Interviewer: The target is a ubiquitin-like domain-containing protein from Rummeliibacillus: MNHKRVTIDFMQSGGGNYDIAISQKMTVKQLLQSLAASLHTSIDLNSVIKLPLKQKTMMPEDRFMDYSISNGELLVVYSEQDKKGES

The starting binder is this nanobody: EVQLVESGGGLVQPGGSLRLSCTASGMDARKHDMGWYRQAPGNQRELAATITSGGRTNYADSVKGRFTISRDKNTVYLQMNSLKPEDTAVYYCHLLLPAGGGVEIFYWGQGTQVTVSS

This is the structural model for those sequences.
Amino acid sequence: MNHKRVTIDFMQSGGGNYDIAISQKMTVKQLLQSLAASLHTSIDLNSVIKLPLKQKTMMPEDRFMDYSISNGELLVVYSEQDKKGES
Amino acid sequence: EVQLVESGGGLVQPGGSLRLSCTASGMDARKHDMGWYRQAPGNQRELAATITSGGRTNYADSVKGRFTISRDKNTVYLQMNSLKPEDTAVYYCHLLLPAGGGVEIFYWGQGTQVTVSS
Repeated sequence: MNHKRVTIDFMQSGGGNYDIAISQKMTVKQLLQSLAASLHTSIDLNSVIKLPLKQKTMMPEDRFMDYSISNGELLVVYSEQDKKGES
Repeated sequence: EVQLVESGGGLVQPGGSLRLSCTASGMDARKHDMGWYRQAPGNQRELAATITSGGRTNYADSVKGRFTISRDKNTVYLQMNSLKPEDTAVYYCHLLLPAGGGVEIFYWGQGTQVTVSS
């Protein structure tokens, strides 16, 4: 499986942006687990990822391979509280 | 928190030399691959040189024989010799952090300007 170079954006929770390479076999939850451990920070593992360029939303159990992720894709993380408060 | 701080950029005449330094803090950088990318105005950021935790080096074709990457503790160096106007760019230090599960995080420094002009 090819790895994809993407930008993950935690701005909705007050965090920053990171350039990362991901395996397309990973789920959203697995990606967030890996990042939480490596960044030594708390991340809501039930977050969803919005793909603004594709106008799609990935749920925690969705795999990136099922969404045709491109190099340069933007992944915007929305926590569970952000989902409930979203307008 | 991981920080990468570059220094050593400046203005130099063609044929000159500069030595860039990048010091990592917030982790033991000796365990991680480090390197230098560069970005000229209007261009995409491109690889210049990398060095693995074990000391293996890799260079872009455009700089082979002129640039030498080395490392000591948490610092990586780029010796740039025989500089050409085409080497003018902002040079970014990077560190590659494996995050498990096949995820890799790319950390970047703030960049240091290198200008080669007569």

Designer: Every structure and binding effect here is computed, not measured.

Interviewer: The first trial is G101R+G102L, in the binder's CDR3 loop. Gly101 grazes target Met26 and Ser34, and the Gly102 backbone hydrogen-bonds to target His3. Would I regret ordering it?

Designer: Probably; predicted binding gets worse, so the starting design remains the current lead. No reliable pose emerges. Losing both glycines may restrict how the loop turns.

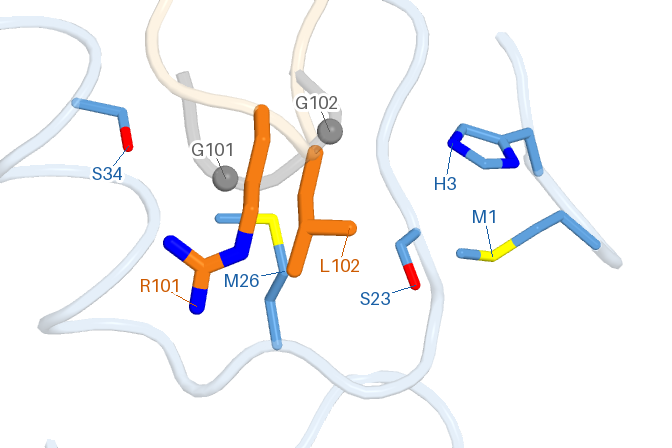
G101R+G102L near target His3, Met26 and Ser34, with old side chains gray, new ones orange and target residues blue. Each close-up shows one of several predicted models, with close polar atoms joined by dashes; the text counts only contacts that most of the models share.

Interviewer: G102L+V103S changes that same Gly102 and Val103, which rests against target Met26, Leu31 and Ser34. Is binding more or less avid?

Designer: Far less avid, by prediction, and the pose is uncertain. Serine may be too small and polar for that largely greasy patch, though G102L could contribute.

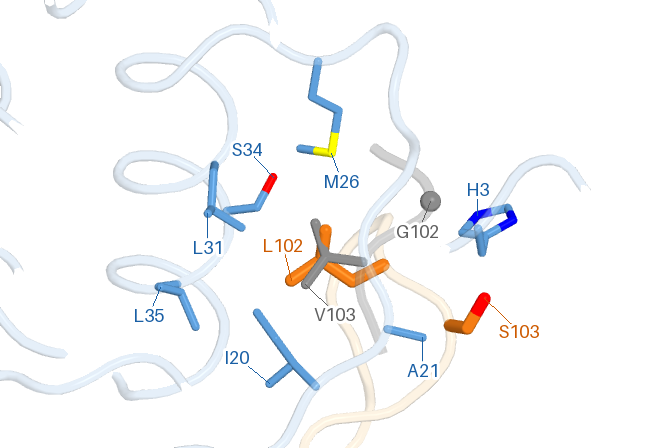
G102L+V103S near target His3, Met26, Leu31 and Ser34.

Interviewer: In L97D+F106V, Leu97 skims target Ser38, while Phe106 lies against target Arg5, Asp19, Ile20 and Ala21, pairing backbones with Asp19. Say whether this hurts or helps.

Designer: It hurts predicted binding badly, leaving no dependable pose. Valine offers less surface, and aspartate may be costly to shield from water.

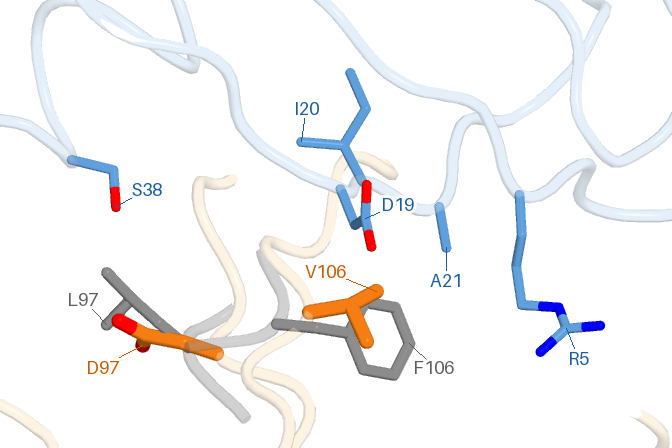
L97D+F106V near target Arg5, Asp19 and Ser38.

Interviewer: Does G101N+F106R make the binder stick better? It replaces the lightly touching glycine and the ring beside target Arg5.

Designer: No, predicted binding is much worse, with no convincing placement. Repulsion between the new arginine and target Arg5 is one possibility.

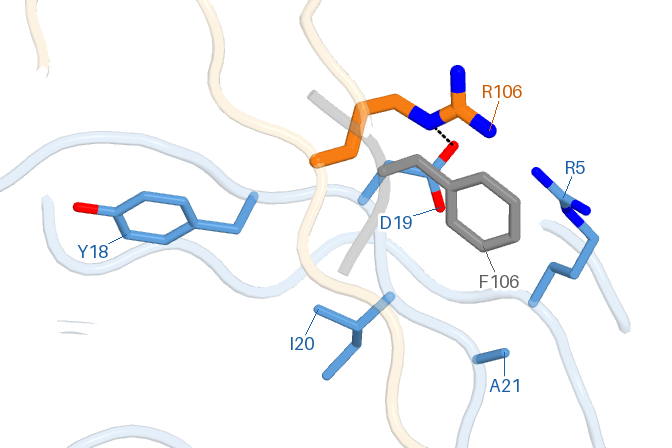
F106R near target Arg5, Tyr18 and Asp19.

Interviewer: E104Q+F106V changes that ring and Glu104, whose backbone pairs with target Ala21. Does it strengthen, weaken or preserve binding?

Designer: It weakens it greatly, by this estimate, and the contacts are unresolved. Glutamine can make the same backbone bond, so I suspect F106V, though it isn't tested alone.

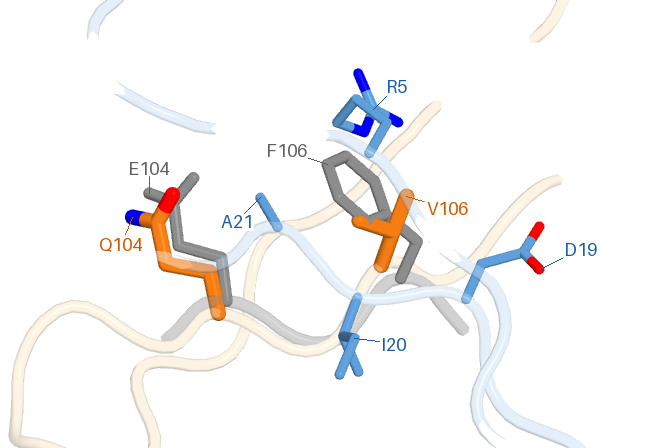
E104Q+F106V near target Arg5, Asp19 and Ala21.

Interviewer: G101A+I105T alters the lightly engaged Gly101 and Ile105, which nestles against target Ile20, Leu35 and Leu39. How does it compare with the current lead?

Designer: It is predicted to bind far worse, without a trustworthy pose. Threonine would bring a hydroxyl among three hydrophobic side chains, probably a poor match.

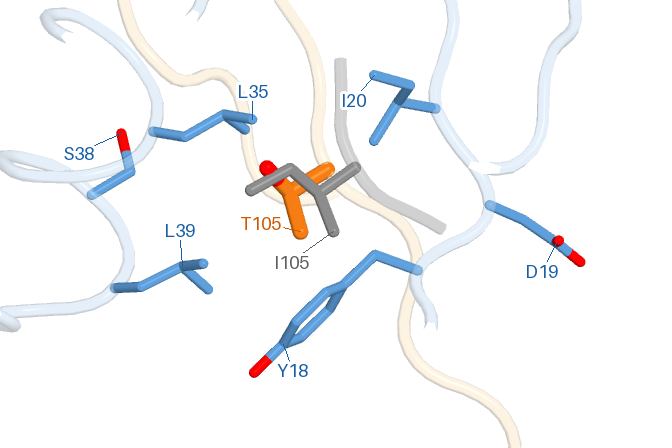
I105T, laid onto the earlier design's pose, near target Ile20, Leu35 and Leu39.

Interviewer: Would I regret ordering G102S+F106A? It replaces the glycine bonded to target His3 and the ring covering target Asp19 through Ala21.

Designer: Probably; computed binding falls sharply, and no clear pose appears. Alanine may leave that stretch of target strand uncovered, while serine may stiffen the loop.

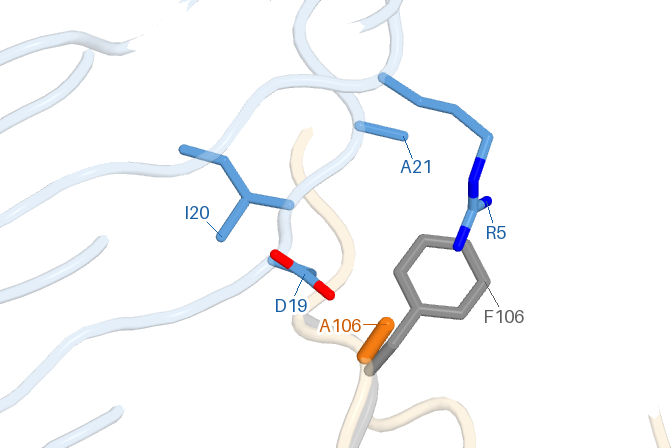
F106A near target Arg5, Asp19, Ile20 and Ala21.

Interviewer: A99S+F106Y changes the same ring and Ala99, which touches target Ser34 and bonds through its backbone to target Ser38. More avid or less?

Designer: Much less, the prediction suggests. Each edit adds only a hydroxyl, and with no reliable pose, the contacts can't explain the drop.

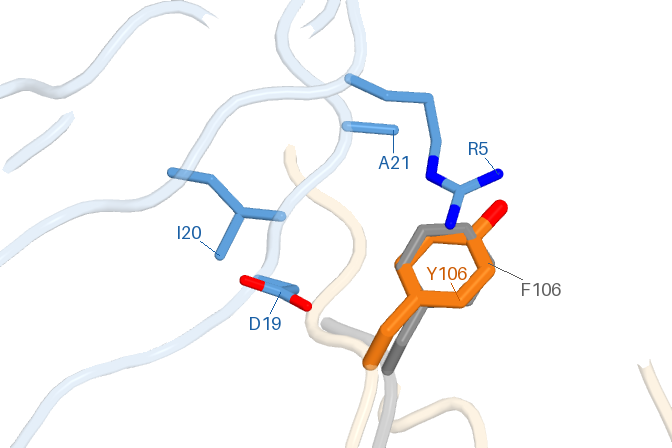
F106Y near target Arg5, Asp19 and Ile20.

Interviewer: Does P98G+Y107S hurt or help? Pro98 only brushes target Ser38, as Tyr107 does target Tyr18 and Leu39.

Designer: It hurts modelled binding severely and leaves the placement uncertain. Residues with little target contact may still support the loop's shape.

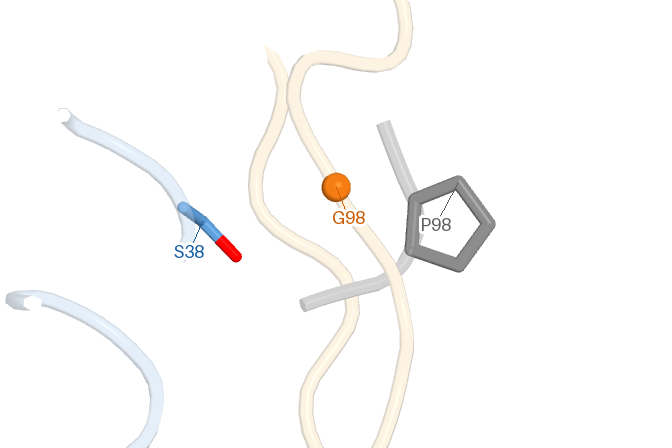
P98G near target Ser38.

Interviewer: L97I+P98Y replaces two residues that skim target Ser38. Does the binder stick better?

Designer: No, predicted binding stays roughly level, so the starting design remains the current lead. Ile97 still grazes target Ser38, Tyr98 makes no lasting contact, and binder Ala99 loses its bond to that serine. That bond may be dispensable.

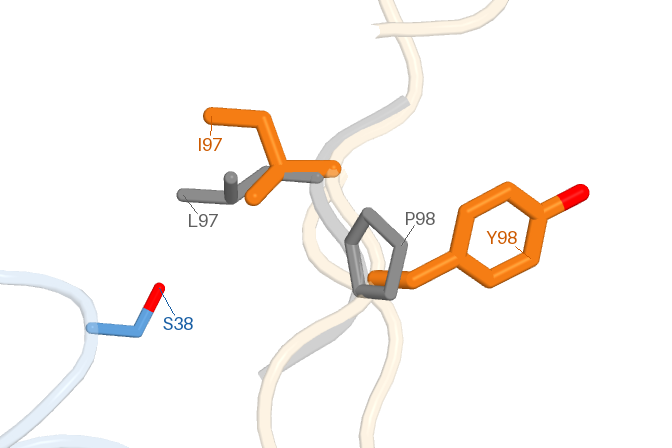
L97I+P98Y near target Ser38.

Interviewer: P98L+G100P changes that proline and Gly100, whose backbone bonds to target Ser34. What is your best estimate for binding?

Designer: It strengthens, by this estimate, and the variant becomes the current lead. Pro100 keeps the bond, Leu98 has no persistent contact, and binder Ala99 loses its bond to target Ser38. New contacts don't explain the gain; perhaps moving the proline favors the loop's bound shape.

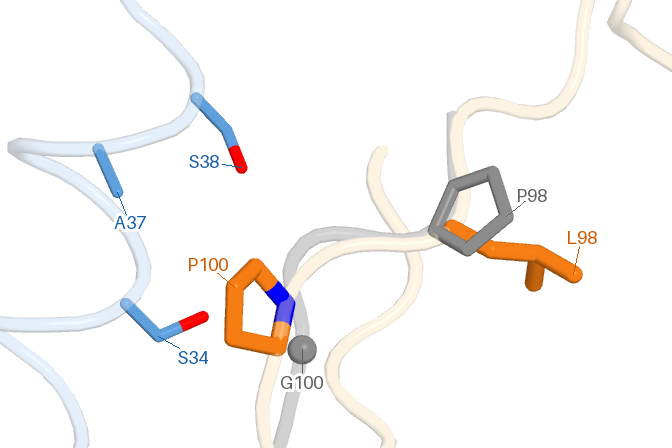
P98L+G100P near target Ser34, Ala37 and Ser38.

Interviewer: Next is R56S+G101L. Arg56, in CDR2, has no stable target contact, and Gly101 just reaches target Met26. How does it compare with the current lead?

Designer: It is predicted to bind better, and both edits carry forward. Leu101 settles against target Met26 and Gln30, and binder Pro100 gains contact with target Ala37. Binder Ser56 stays uninvolved, so added hydrophobic packing is a plausible reason, although the edits aren't separated.

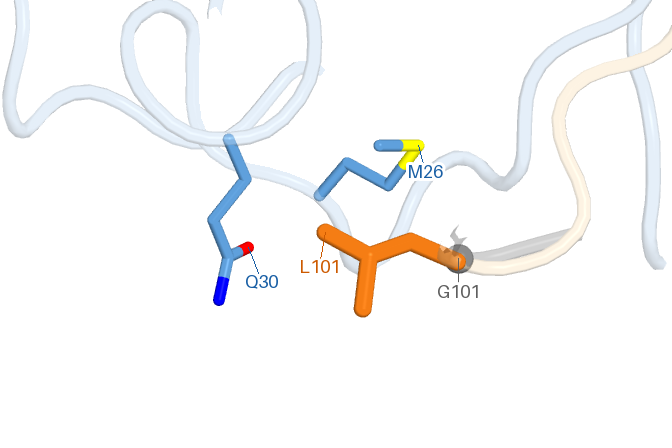
G101L near target Met26 and Gln30.

Interviewer: L101R+V103L replaces that new leucine and the valine against target Met26, Leu31 and Ser34. Would I regret this order?

Designer: Probably; predicted binding gets worse. Arg101 retains the leucine's partners, while Leu103 trades target Met26 for Ile20 and Leu35. Binder Pro100 loses target Ala37, and binder Ile105 loses target Leu39. The larger residue at 103 may displace its neighbors, though the new charge could also matter.

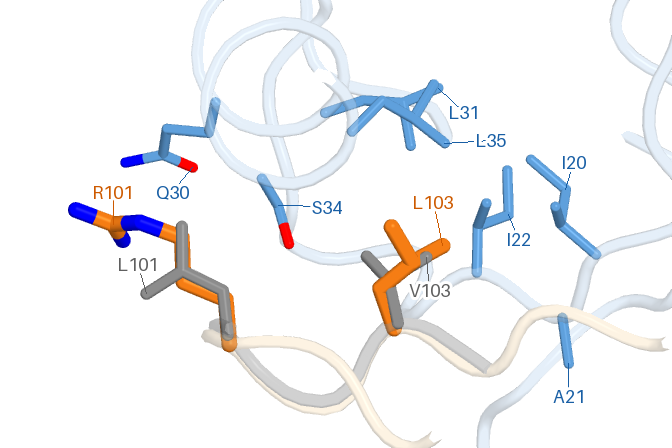
L101R+V103L near target Ile20, Gln30, Leu31 and Leu35.

Interviewer: After P100H+F106N, is binding more or less avid? Pro100 contacts target Ser34 and Ala37, and Phe106 covers target Arg5 and Asp19 through Ala21.

Designer: Less avid, as modelled. Both backbone bonds survive, but His100 loses target Ala37, and Asn106 touches only target Asp19. The hydrogen bonds apparently need packing around them.

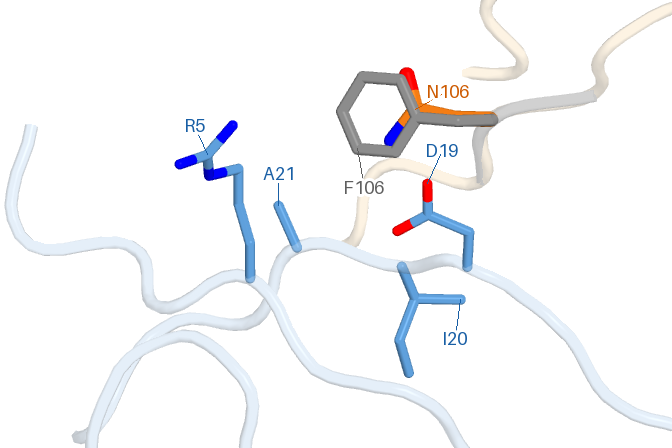
F106N near target Arg5, Asp19 and Ala21.

Interviewer: Say whether A99M+Y107I hurts or helps. In the current lead, Ala99 brushes target Ser34 and Ser38, and Tyr107 leans on target Tyr18.

Designer: It hurts predicted binding greatly, and no credible pose remains. Methionine may crowd the target helix, or isoleucine may be a poor substitute for contact between aromatic rings.

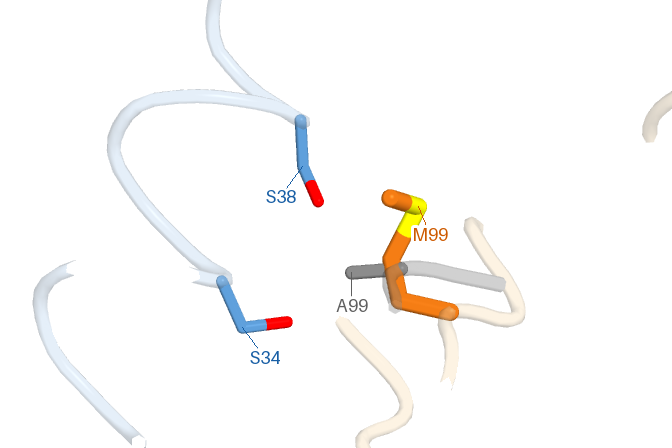
A99M near target Ser34 and Ser38.

Interviewer: Does V103P+I105T improve sticking? Val103 meets target Met26, Leu31 and Ser34, and Ile105 meets target Ile20, Leu35 and Leu39.

Designer: No, computed binding is far worse, with the pose unresolved. Proline may distort the backbone beside the strand pairing, while threonine makes a hydrophobic anchor more polar.

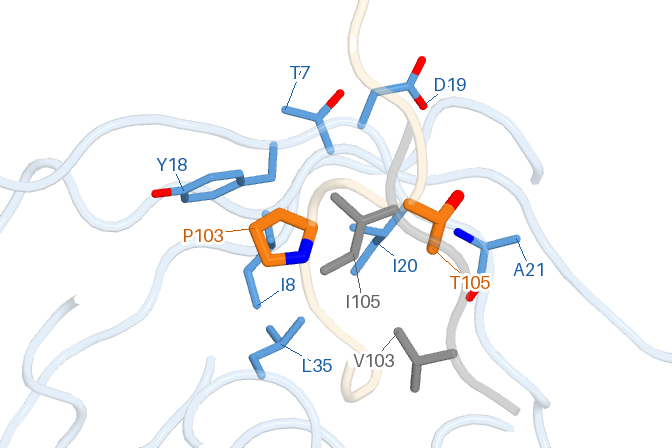
V103P+I105T, laid onto the earlier design's pose, near target Ile20, Ala21 and Leu35.

Interviewer: A99L+Y107L again replaces the alanine skimming the target helix and the tyrosine on target Tyr18. Does it strengthen, weaken or preserve binding?

Designer: It weakens it sharply, by this estimate. Leu99 presses against target Ser34, Leu35 and Ser38, but Leu107 hardly reaches target Tyr18. Binder Pro100 loses its packing against target Ser34 and Ala37, and binder Val103 loses that serine too. Bulk at 99 may gain contacts at its neighbors' expense, though the missing ring could matter as well.

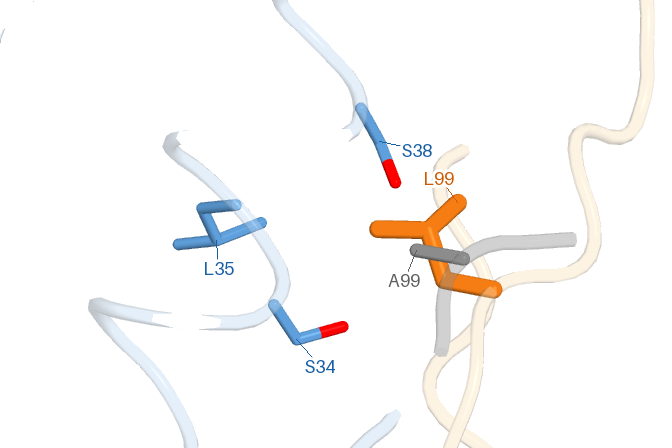
A99L near target Ser34, Leu35 and Ser38.

Interviewer: L97Q+F106H replaces the leucine grazing target Ser38 and the ring over target Arg5 and Asp19 through Ala21. How does it compare with the current lead?

Designer: It is predicted to bind better, and both edits are kept. Gln97 hydrogen-bonds to the backbone of target Ser38. His106 keeps its packing against target Arg5 and Asp19, and the backbone pairing, but gives up target Ile20 and Ala21. The new bond may help, and a compact polar ring may suit those charged neighbors; neither edit can take sole credit.

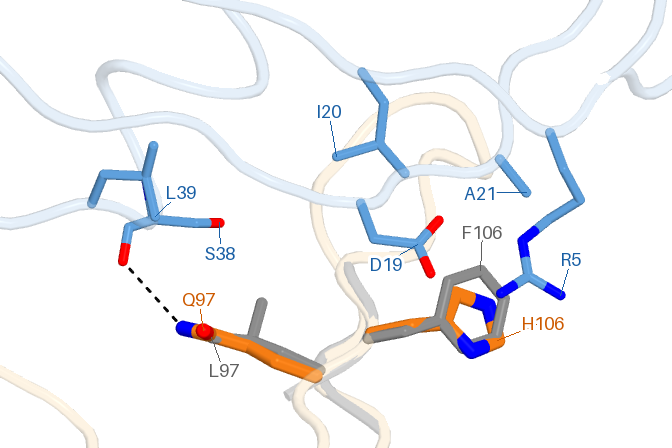
L97Q+F106H near target Arg5, Asp19 and Ser38.

Interviewer: Would I regret ordering G102N+E104Q? Gly102 now lightly touches target His3 and Ala21, and Glu104 rests on that alanine, pairing backbones with it.

Designer: Not really; predicted binding is about unchanged, and the current lead stays. Asn102 makes a backbone bond to target His3, and Gln104 keeps both interactions with target Ala21. The charge at binder position 104 seems unnecessary.

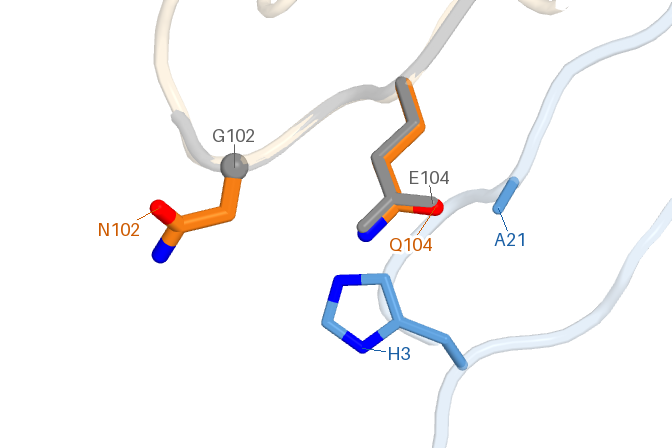
G102N+E104Q near target His3 and Ala21.

Interviewer: Which design is best overall?

Designer: The one carrying R56S+L97Q+P98L+G100P+G101L+F106H. It has a confidently modelled interface and is predicted to bind far better than the start.

Its sequence is: EVQLVESGGGLVQPGGSLRLSCTASGMDARKHDMGWYRQAPGNQRELAATITSGGSTNYADSVKGRFTISRDKNTVYLQMNSLKPEDTAVYYCHLLQLAPLGVEIHYWGQGTQVTVSS

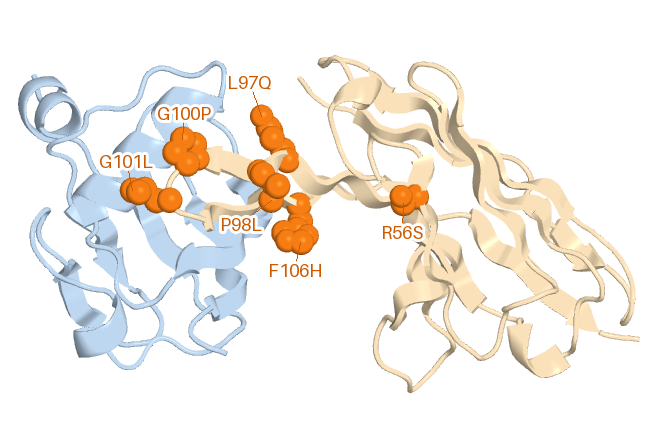
The whole final complex, with the target pale blue, the binder pale orange and side chains that differ from the start as orange spheres.

Interviewer: What does this target want from a binder?

Designer: The predictions favor a CDR3 that pairs with the target strand while covering the hydrophobic face of the adjacent helix. Binder positions 104 and 106 make backbone bonds to target Ala21 and Asp19, and binder framework residue Trp108 also bonds to that aspartate. Branched hydrophobic side chains, Val103 and Ile105 on the binder, cover target Ile20, Met26, Leu31, Leu35 and Leu39.

Around that core, the favored binder has glutamine at 97 for hydrogen bonding, proline at 100 against the helix, leucine at 101 for extra packing, histidine at 106 and tyrosine at 107. Positions 98 and 104 look more tolerant of side-chain changes.

The predictions argue against polar residues at binder positions 103 and 105, leucine or proline at 103, enlarging Ala99 and removing the ring at 107. At 106, only phenylalanine and histidine appear in favored designs; even the tyrosine variant fares badly. Because every trial pairs two edits, these preferences for single positions remain inferences.